# A minibinder against the sensory histidine kinase UhpB

The target, from UhpB of Enterobacteriaceae: MYDSVRRLLGRLRPRQLDDLSLEQAVRSLMREMELESRGIVSHLDWRIDEPTLSEGQRVTLFRVCQEGLNNIVKHANASAVTLQGWQQDDRLMLVIEDDGCGLPPGSGQQGFGLAGMRERVKALGGTLAISCTHGTRVSVSLPLRSHHV

The starting binder, 79 residues long: MTEEEVEEALRLFGELGIRFNYTIVFDADGVDFPSSLDELERLREAVIRVARNDPEKLRRGLRYIGMMREETLRHLANQ

Folding the sequences together gives this model.
């Protein structure tokens, strides 16, 4: 039951995407997280051709940004964060990286933690990598088209 | 390791307050939890130090590290 509710909530479209491009929605999210007032210098490098994205890809990238930024704000004790989005070799790429102490093991959240990000990315045939070495690096790679588009 | 085992291992190390270097890779075929033998040895030493007075957590921690080591060795063998 809980897992079924989480999947349904994960499929809901963020309202930010109703009126904004994905880039604009991500920038708005970064402002809402109040990174500057928390002492976190932020950088966004967005080189995605948004008309090529499916709605599922748009929602997935937004939710990964949301969860990644939330984890940084709550756990990373970072002074800087970088979000990068780009397209390369028929893949859609997203990286969220901070200079903090890394996410504590087991820091997943109900509904939007590690399992939620994985399920969203897996549903689109993508790859999710989470590295905790110096800080935290969340990397997503999605095919721009299914293998039989 | 299954995704559930990876999550449980991370939860346990978090409960112990242990920080270590790791990468988790998820794709359509499953989960990959690559590490290095050096980092796993550091993790083992930390678990022994932190959980020395908690036999149940010590046993669980060493078990997960053993599973991670086997996965790491298989990964290296496939290179």
């Amino acid at each position: 039951m809980y897992d079924s509710v989480r999947r349904l909530l994960g499929r809901l479209r963020p309202r930010q995407l109703d009126d904004l491009s994905l880039e604009q929605a991500v920038r708005s999210l970064m402002r809402e997280m109040e990174l500057e007032s928390r002492g976190i210098v932020s950088h966004l490098d967005w080189r995605i051709d948004e008309p090529t994205l499916s709605e599922g890809q748009r929602v997935t990238l937004f939710r990964v940004c949301q969860e990644g930024l939330n984890n940084i704000v709550k756990h990373a004790n970072a002074s800087a964060v970088t979000l990068q989005g780009w397209q390369q070799d028929d893949r859609l790429m997203l990286v969220i990286e901070d200079d903090g102490c890394g996410l504590p093991p087991g820091s997943g959240q109900q509904g939007f933690g590690l399992a939620g990000m994985r399920e969203r990315v897996k549903a689109l045939g993508g790859t999710l990598a989470i590295s905790c070495t110096h800080g935290t690096r969340v990397s997503v790679s999605l095919p721009l088209r299914s293998h039989h588009v | 390791m299954t995704e559930e085992e990876v999550e449980e291992a991370l939860r346990l190390f978090g409960e112990l307050g242990i920080r270590f270097n790791y990468t988790i890779v998820f794709d359509a075929d499953g989960v990959d939890f690559p590490s290095s033998l050096d980092e796993l040895e550091r993790l083992r030493e930390a678990v022994i130090r932190v959980a020395r007075n908690d036999p149940e957590k010590l046993r669980r921690g060493l078990r997960y590290i053993g599973m991670m080591r086997e996965e790491t060795l298989r990964h290296l063998a496939n290179q």

The site centers on a target strand, Thr127 to Cys132, flanked by a loop containing Pro104 and Pro105 and a helix bearing Arg118 and Lys122. The binder's first strand pairs with the target strand through backbone hydrogen bonds from Tyr22, Ile24 and Phe26, while its first helix and the following loop meet the flanks.

All structures and effects on binding here are a model's predictions, presumably reasonable but not measured. Each step mutates the template, the best binder so far.

## Step 1: Glu3Tyr and Val25Tyr

With Glu3Tyr and Val25Tyr, predicted binding is essentially unchanged. Position 3, in the first helix, trades its salt bridge to the target's Arg118 for packing against Leu114 and Arg118. On the strand, Tyr25 rests on the target's Ala129, which valine only grazed. Added packing may offset the lost charge pair. Neither mutation is kept.

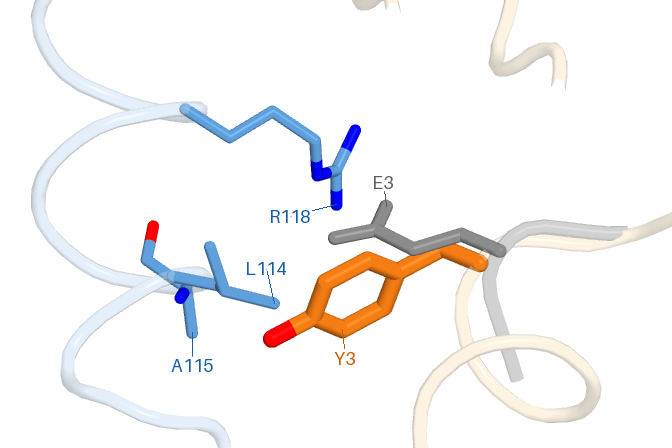
Glu3Tyr near the target's Leu114 and Arg118, with the old side chain gray, the new one orange and target residues blue. In every panel, a dashed line is a polar contact in that particular model; the text counts only contacts that most of the models share.

## Step 2: Ile24Leu and Pro34Arg

Ile24Leu and Pro34Arg make the modelled interaction stronger. Leu24 preserves the backbone hydrogen bond to the target's Ile130, and position 34, in the second strand, has no lasting target contact before or after. Binder Phe26 even loses its packing on Leu114. The contacts do not explain the gain, and both mutations enter the template.

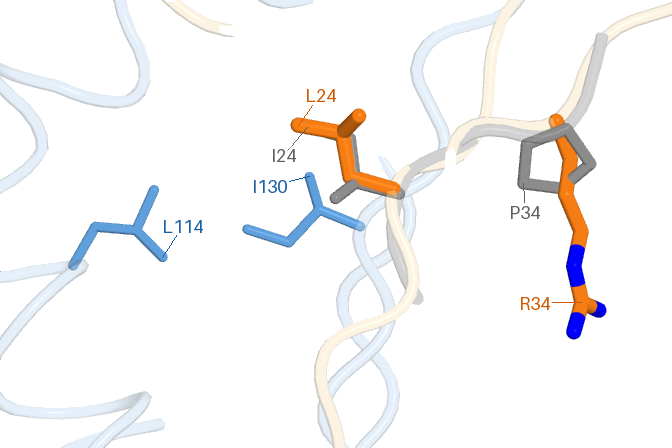
Ile24Leu and Pro34Arg, with the target's Leu114 and Ile130.

## Step 3: Leu10Ala and Ile18Asn

Leu10Ala with Ile18Asn gives a far poorer predicted binder, which the model cannot place reliably. In the template, helical Leu10 lies against the target's Pro105, and loop residue Ile18 brushes it. Shrinking one and making the other polar plausibly strips the proline ring of its nonpolar surroundings.

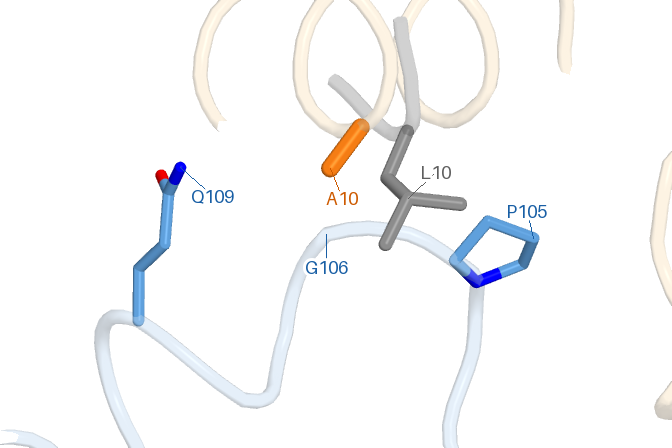
Leu10Ala overlaid on the template's pose, near the target's Pro105, Gly106 and Gln109.

## Step 4: Leu24Phe and Phe26Leu

The modelled interface deteriorates when Leu24Phe and Phe26Leu are combined. Both strand positions keep their backbone bonds, and Leu26 still meets the target's Arg118 and Leu128. Binder Asp27 gains contact with Thr127, but Leu10 leaves Pro105 and Arg19 loses its hydrogen bond to Gly102. Moving the aromatic bulk may disturb the fit against the target loop.

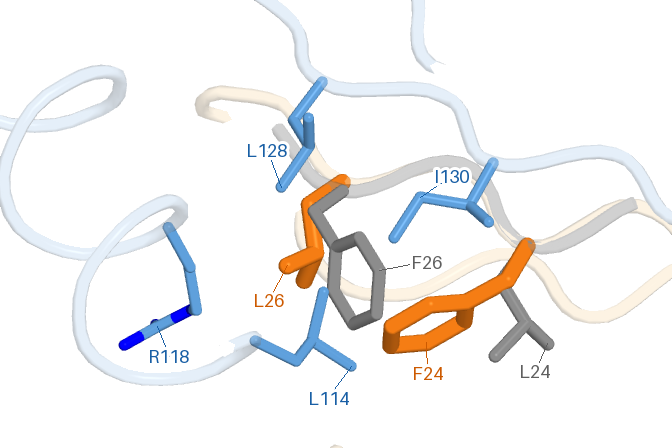
Leu24Phe and Phe26Leu, with the target's Arg118, Leu128 and Ile130.

## Step 5: Thr23Ser

Thr23Ser is far inferior by the score. Serine retains threonine's hydrogen bond and packing with the target's Ser131, yet the binder shifts position. The contacts offer no explanation, but threonine's branched side chain favors strand geometry, and removing its methyl group may loosen this central segment.

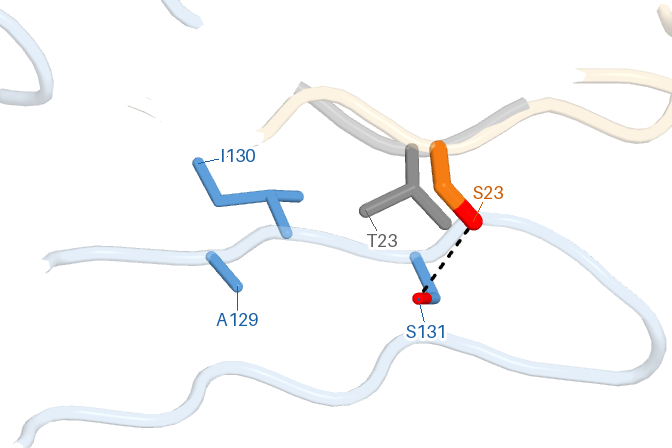
Thr23Ser beside the target's Ala129, Ile130 and Ser131.

## Step 6: Asn21Lys

Asn21Lys leaves the modelled interaction about as strong as before. Either residue, in the loop just before the strand, leans on the target's Thr133, so this contact seems to tolerate a longer, positive side chain. The template keeps asparagine.

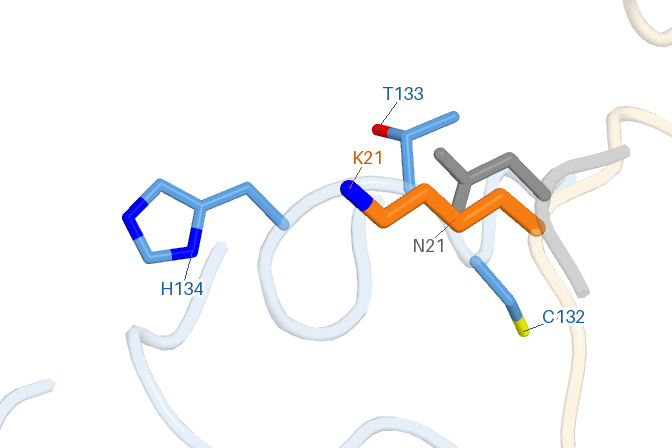
Asn21Lys near the target's Cys132, Thr133 and His134.

## Step 7: Asn21Asp and Val25Glu

After Asn21Asp and Val25Glu, the modelled interaction is much weaker, and no dependable pose emerges. Asn21 had touched the target's Thr133, and Val25 had skimmed Thr127 to Ala129. These neutral residues offer carboxylates no compensating charge, a possible cause, though either mutation could be responsible.

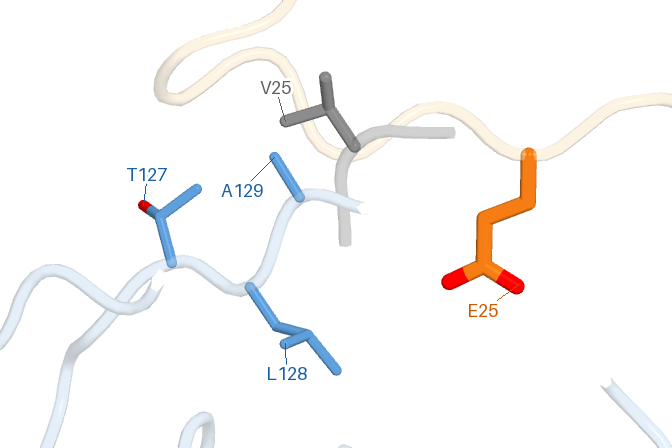
Val25Glu overlaid on the template's pose, opposite the target's Thr127, Leu128 and Ala129.

## Step 8: Glu7Asp

Glu7Asp yields a better predicted binder. In the first helix, Glu7 lay against the target's Gln109, whereas Asp7 forms a salt bridge with Arg118. Binder Glu3 also gains one with Lys122. The shorter side chain apparently positions its charge better for the target's basic helix, and it joins the template.

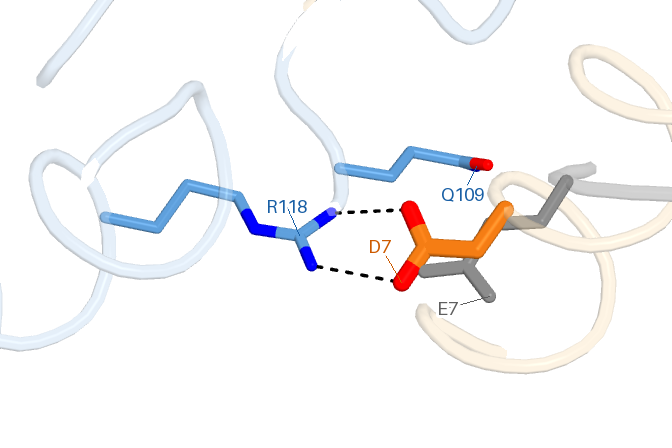
Glu7Asp with the target's Gln109 and Arg118.

## Step 9: Phe26Met and Ala28His

The pair Phe26Met and Ala28His is inferior by the score. Met26 keeps phenylalanine's contacts and also reaches the target's Ile130, while His28, in the loop beyond, only grazes Lys122, as alanine did. Binder Glu3 and Asp27 gain packing on Arg118 and Thr127, respectively. These additions leave the decline unexplained.

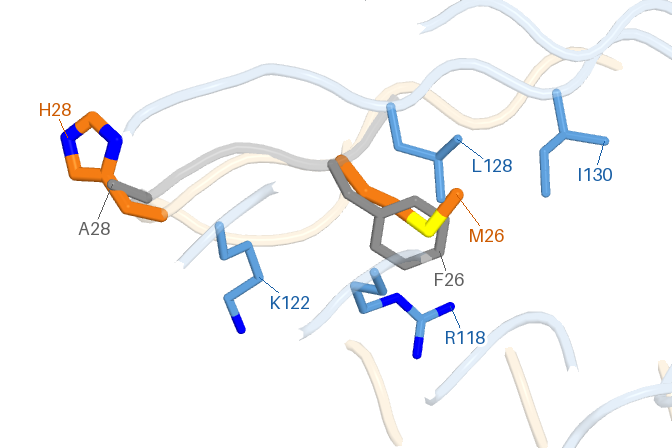
Phe26Met and Ala28His near the target's Arg118, Lys122, Leu128 and Ile130.

## Step 10: Asn21Lys and Leu24Pro

Combining Asn21Lys with Leu24Pro weakens the modelled interaction sharply, leaving the binder's placement uncertain. Lysine alone was tolerated beside the target's Thr133, so proline is the likelier cause. It lacks an amide hydrogen and distorts strands, a poor match where Leu24 bonded to the backbone of the target's Ile130.

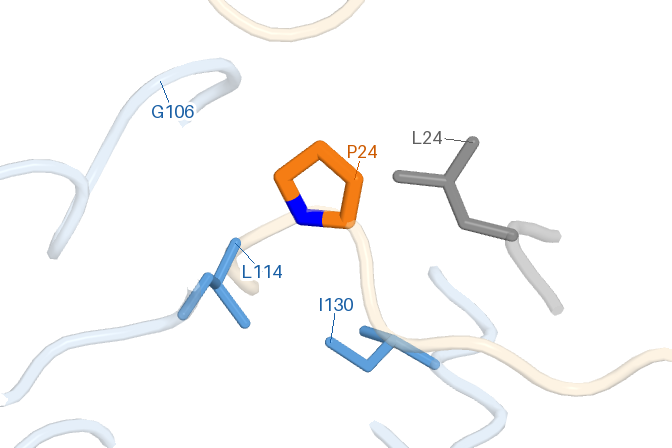
Leu24Pro overlaid on the template's pose, near the target's Leu114 and Ile130.

## Step 11: Leu24Glu and Phe26Tyr

Leu24Glu together with Phe26Tyr is a much poorer predicted binder, without a trustworthy pose. The original residues paired with the target's Ile130 and Leu128. Adding a charge and a hydroxyl near these nonpolar neighbors may be costly, since polar groups must give up water to be buried.

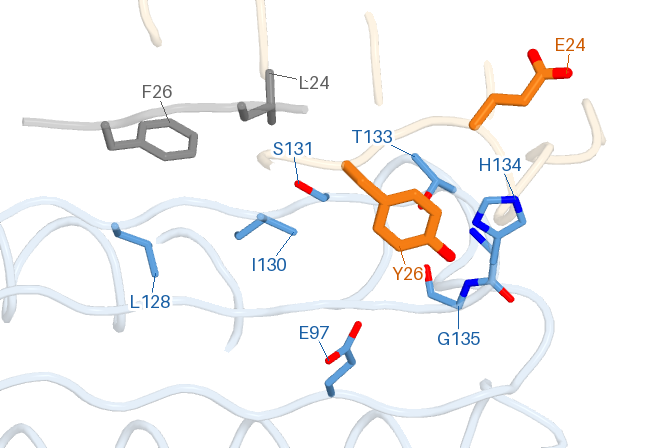
Leu24Glu and Phe26Tyr overlaid on the template's pose, with the target's Leu128, Ile130 and Ser131.

## Step 12: Asn21Lys and Glu71Ala

With Asn21Lys and Glu71Ala, the modelled interface improves. Lys21 maintains the contact with the target's Thr133, and position 71, in the third helix, stays clear of the target. Lysine alone made no difference on an earlier template, which points to Ala71 or the combination, perhaps acting through the binder's fold or net charge. Both are carried forward.

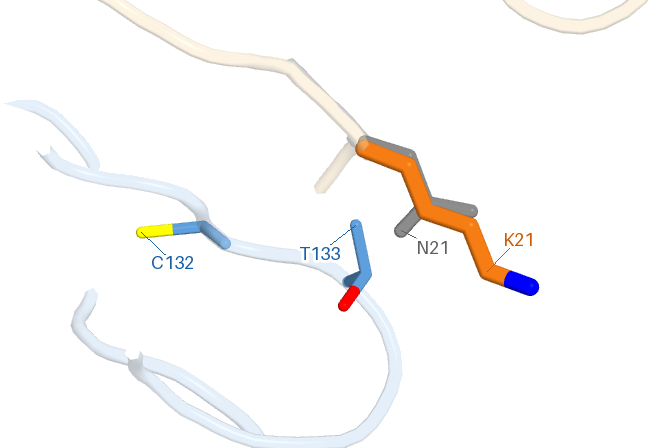
Asn21Lys beside the target's Cys132 and Thr133.

## Step 13: Val25Ser and Phe26Tyr

Val25Ser and Phe26Tyr weaken the modelled interaction. Ser25 skims the target strand as valine did, while Tyr26 keeps phenylalanine's contacts and adds a hydrogen bond to the target's Arg118. That bond may not repay the cost of burying a hydroxyl, or serine may support the strand less well.

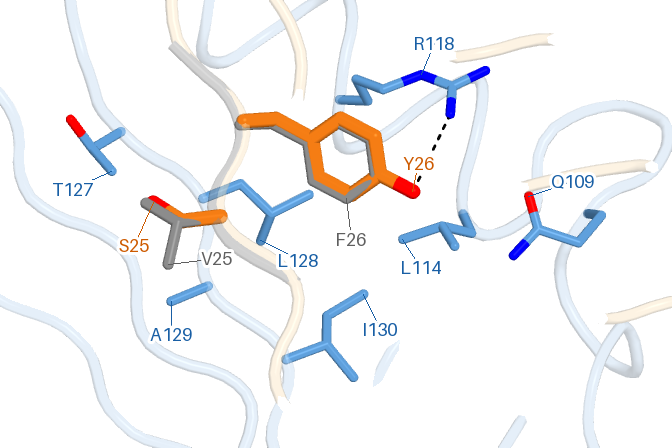
Val25Ser and Phe26Tyr near the target's Arg118 and Thr127 to Ile130.

## Step 14: Asp7Leu

Asp7Leu makes a poorer predicted binder. The salt bridge to the target's Arg118 gives way to a faint contact with Leu114, and binder Glu3 loses its bridge to Lys122. This supports the idea that position 7 contributes through a well-placed negative charge.

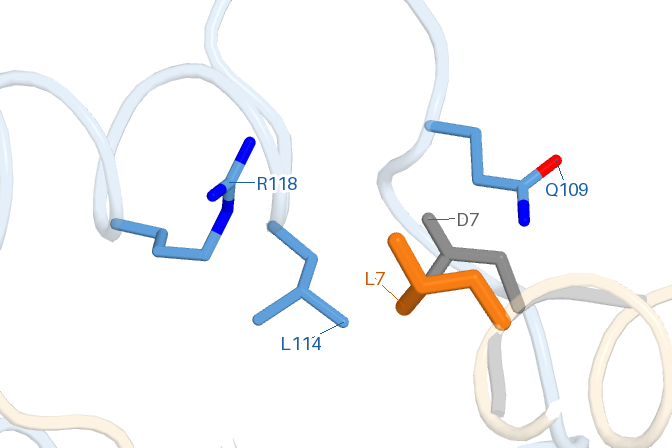
Asp7Leu with the target's Gln109, Leu114 and Arg118.

## Step 15: Phe26Met

On its own, Phe26Met causes the modelled interface to deteriorate. Methionine again touches the target's Arg118, Leu128 and Ile130, and binder Asp27 picks up Thr127. A rigid, flat ring probably fits here better than a flexible chain, which could also account for step 9.

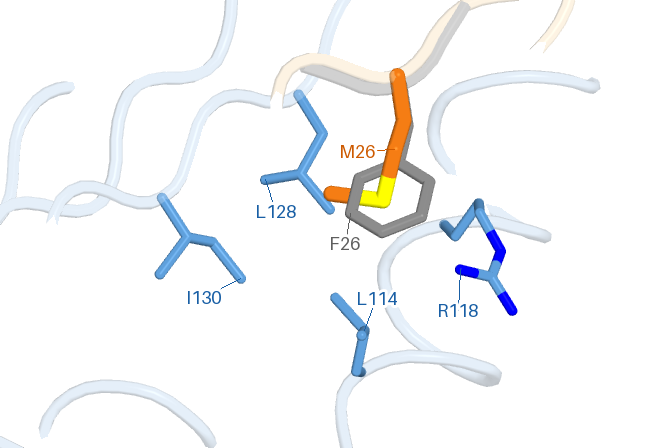
Phe26Met among the target's Leu114, Arg118, Leu128 and Ile130.

## Step 16: Tyr22Leu

Under Tyr22Leu, the modelled interaction becomes far weaker. Leucine retains the backbone bond to the target's Cys132 but no longer packs against it. Binder Leu10 also loses Pro105, and Arg19 loses Gly102 and Pro104. The tyrosine ring may therefore brace the region where the binder meets the target loop.

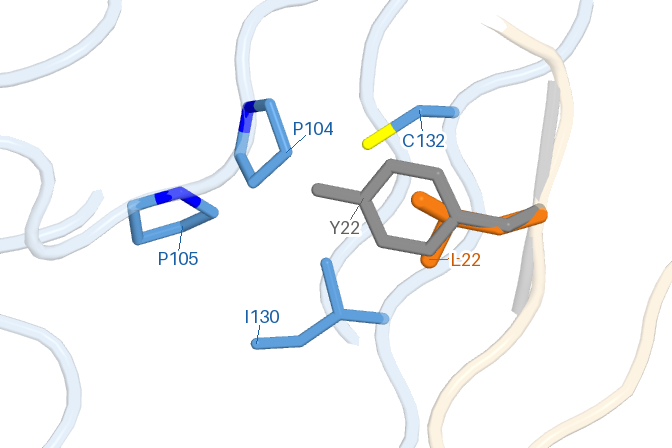
Tyr22Leu near the target's Pro104, Pro105, Ile130 and Cys132.

## What the target asks of a binder

The best design comes from step 12 and carries Glu7Asp, Asn21Lys, Ile24Leu, Pro34Arg and Glu71Ala. It is a far better predicted binder than the start, with a confidently modelled interface.

Its sequence: MTEEEVDEALRLFGELGIRFKYTLVFDADGVDFRSSLDELERLREAVIRVARNDPEKLRRGLRYIGMMREATLRHLANQ

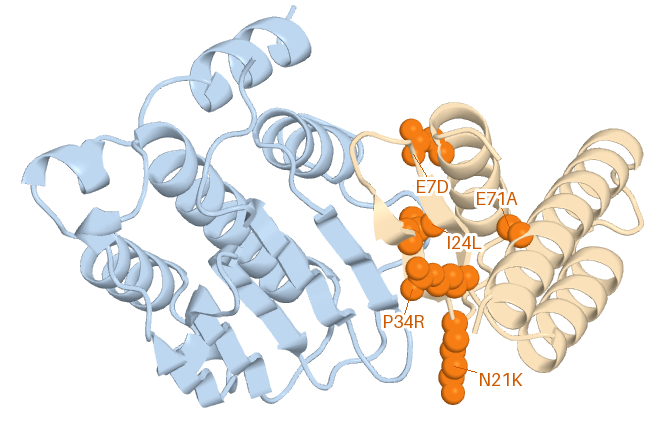
The final complex, with the target pale blue, the binder pale orange and the mutated side chains as orange spheres.

The predictions favor a binder strand paired with the target's Leu128, Ile130 and Cys132. Along it they prefer an aromatic tyrosine at 22, a branched threonine at 23 facing Ser131, an aliphatic leucine at 24 and a phenylalanine at 26 against Arg118 and Leu128. On one flank, nonpolar Leu10, Phe13 and Phe20 cover the target's Pro105 while Arg19 bonds to the backbone of Gly102. On the other, acidic Glu3 and Asp7 complement the target's basic helix. Position 21 accepts asparagine or lysine.

The predictions disfavor trimming Tyr22 or Thr23, replacing Phe26 with methionine and putting leucine at 7. On the evidence of paired mutations, they also discourage proline in the strand, acidic residues at 21, 24 or 25, and thinning the nonpolar cover over the target's Pro105.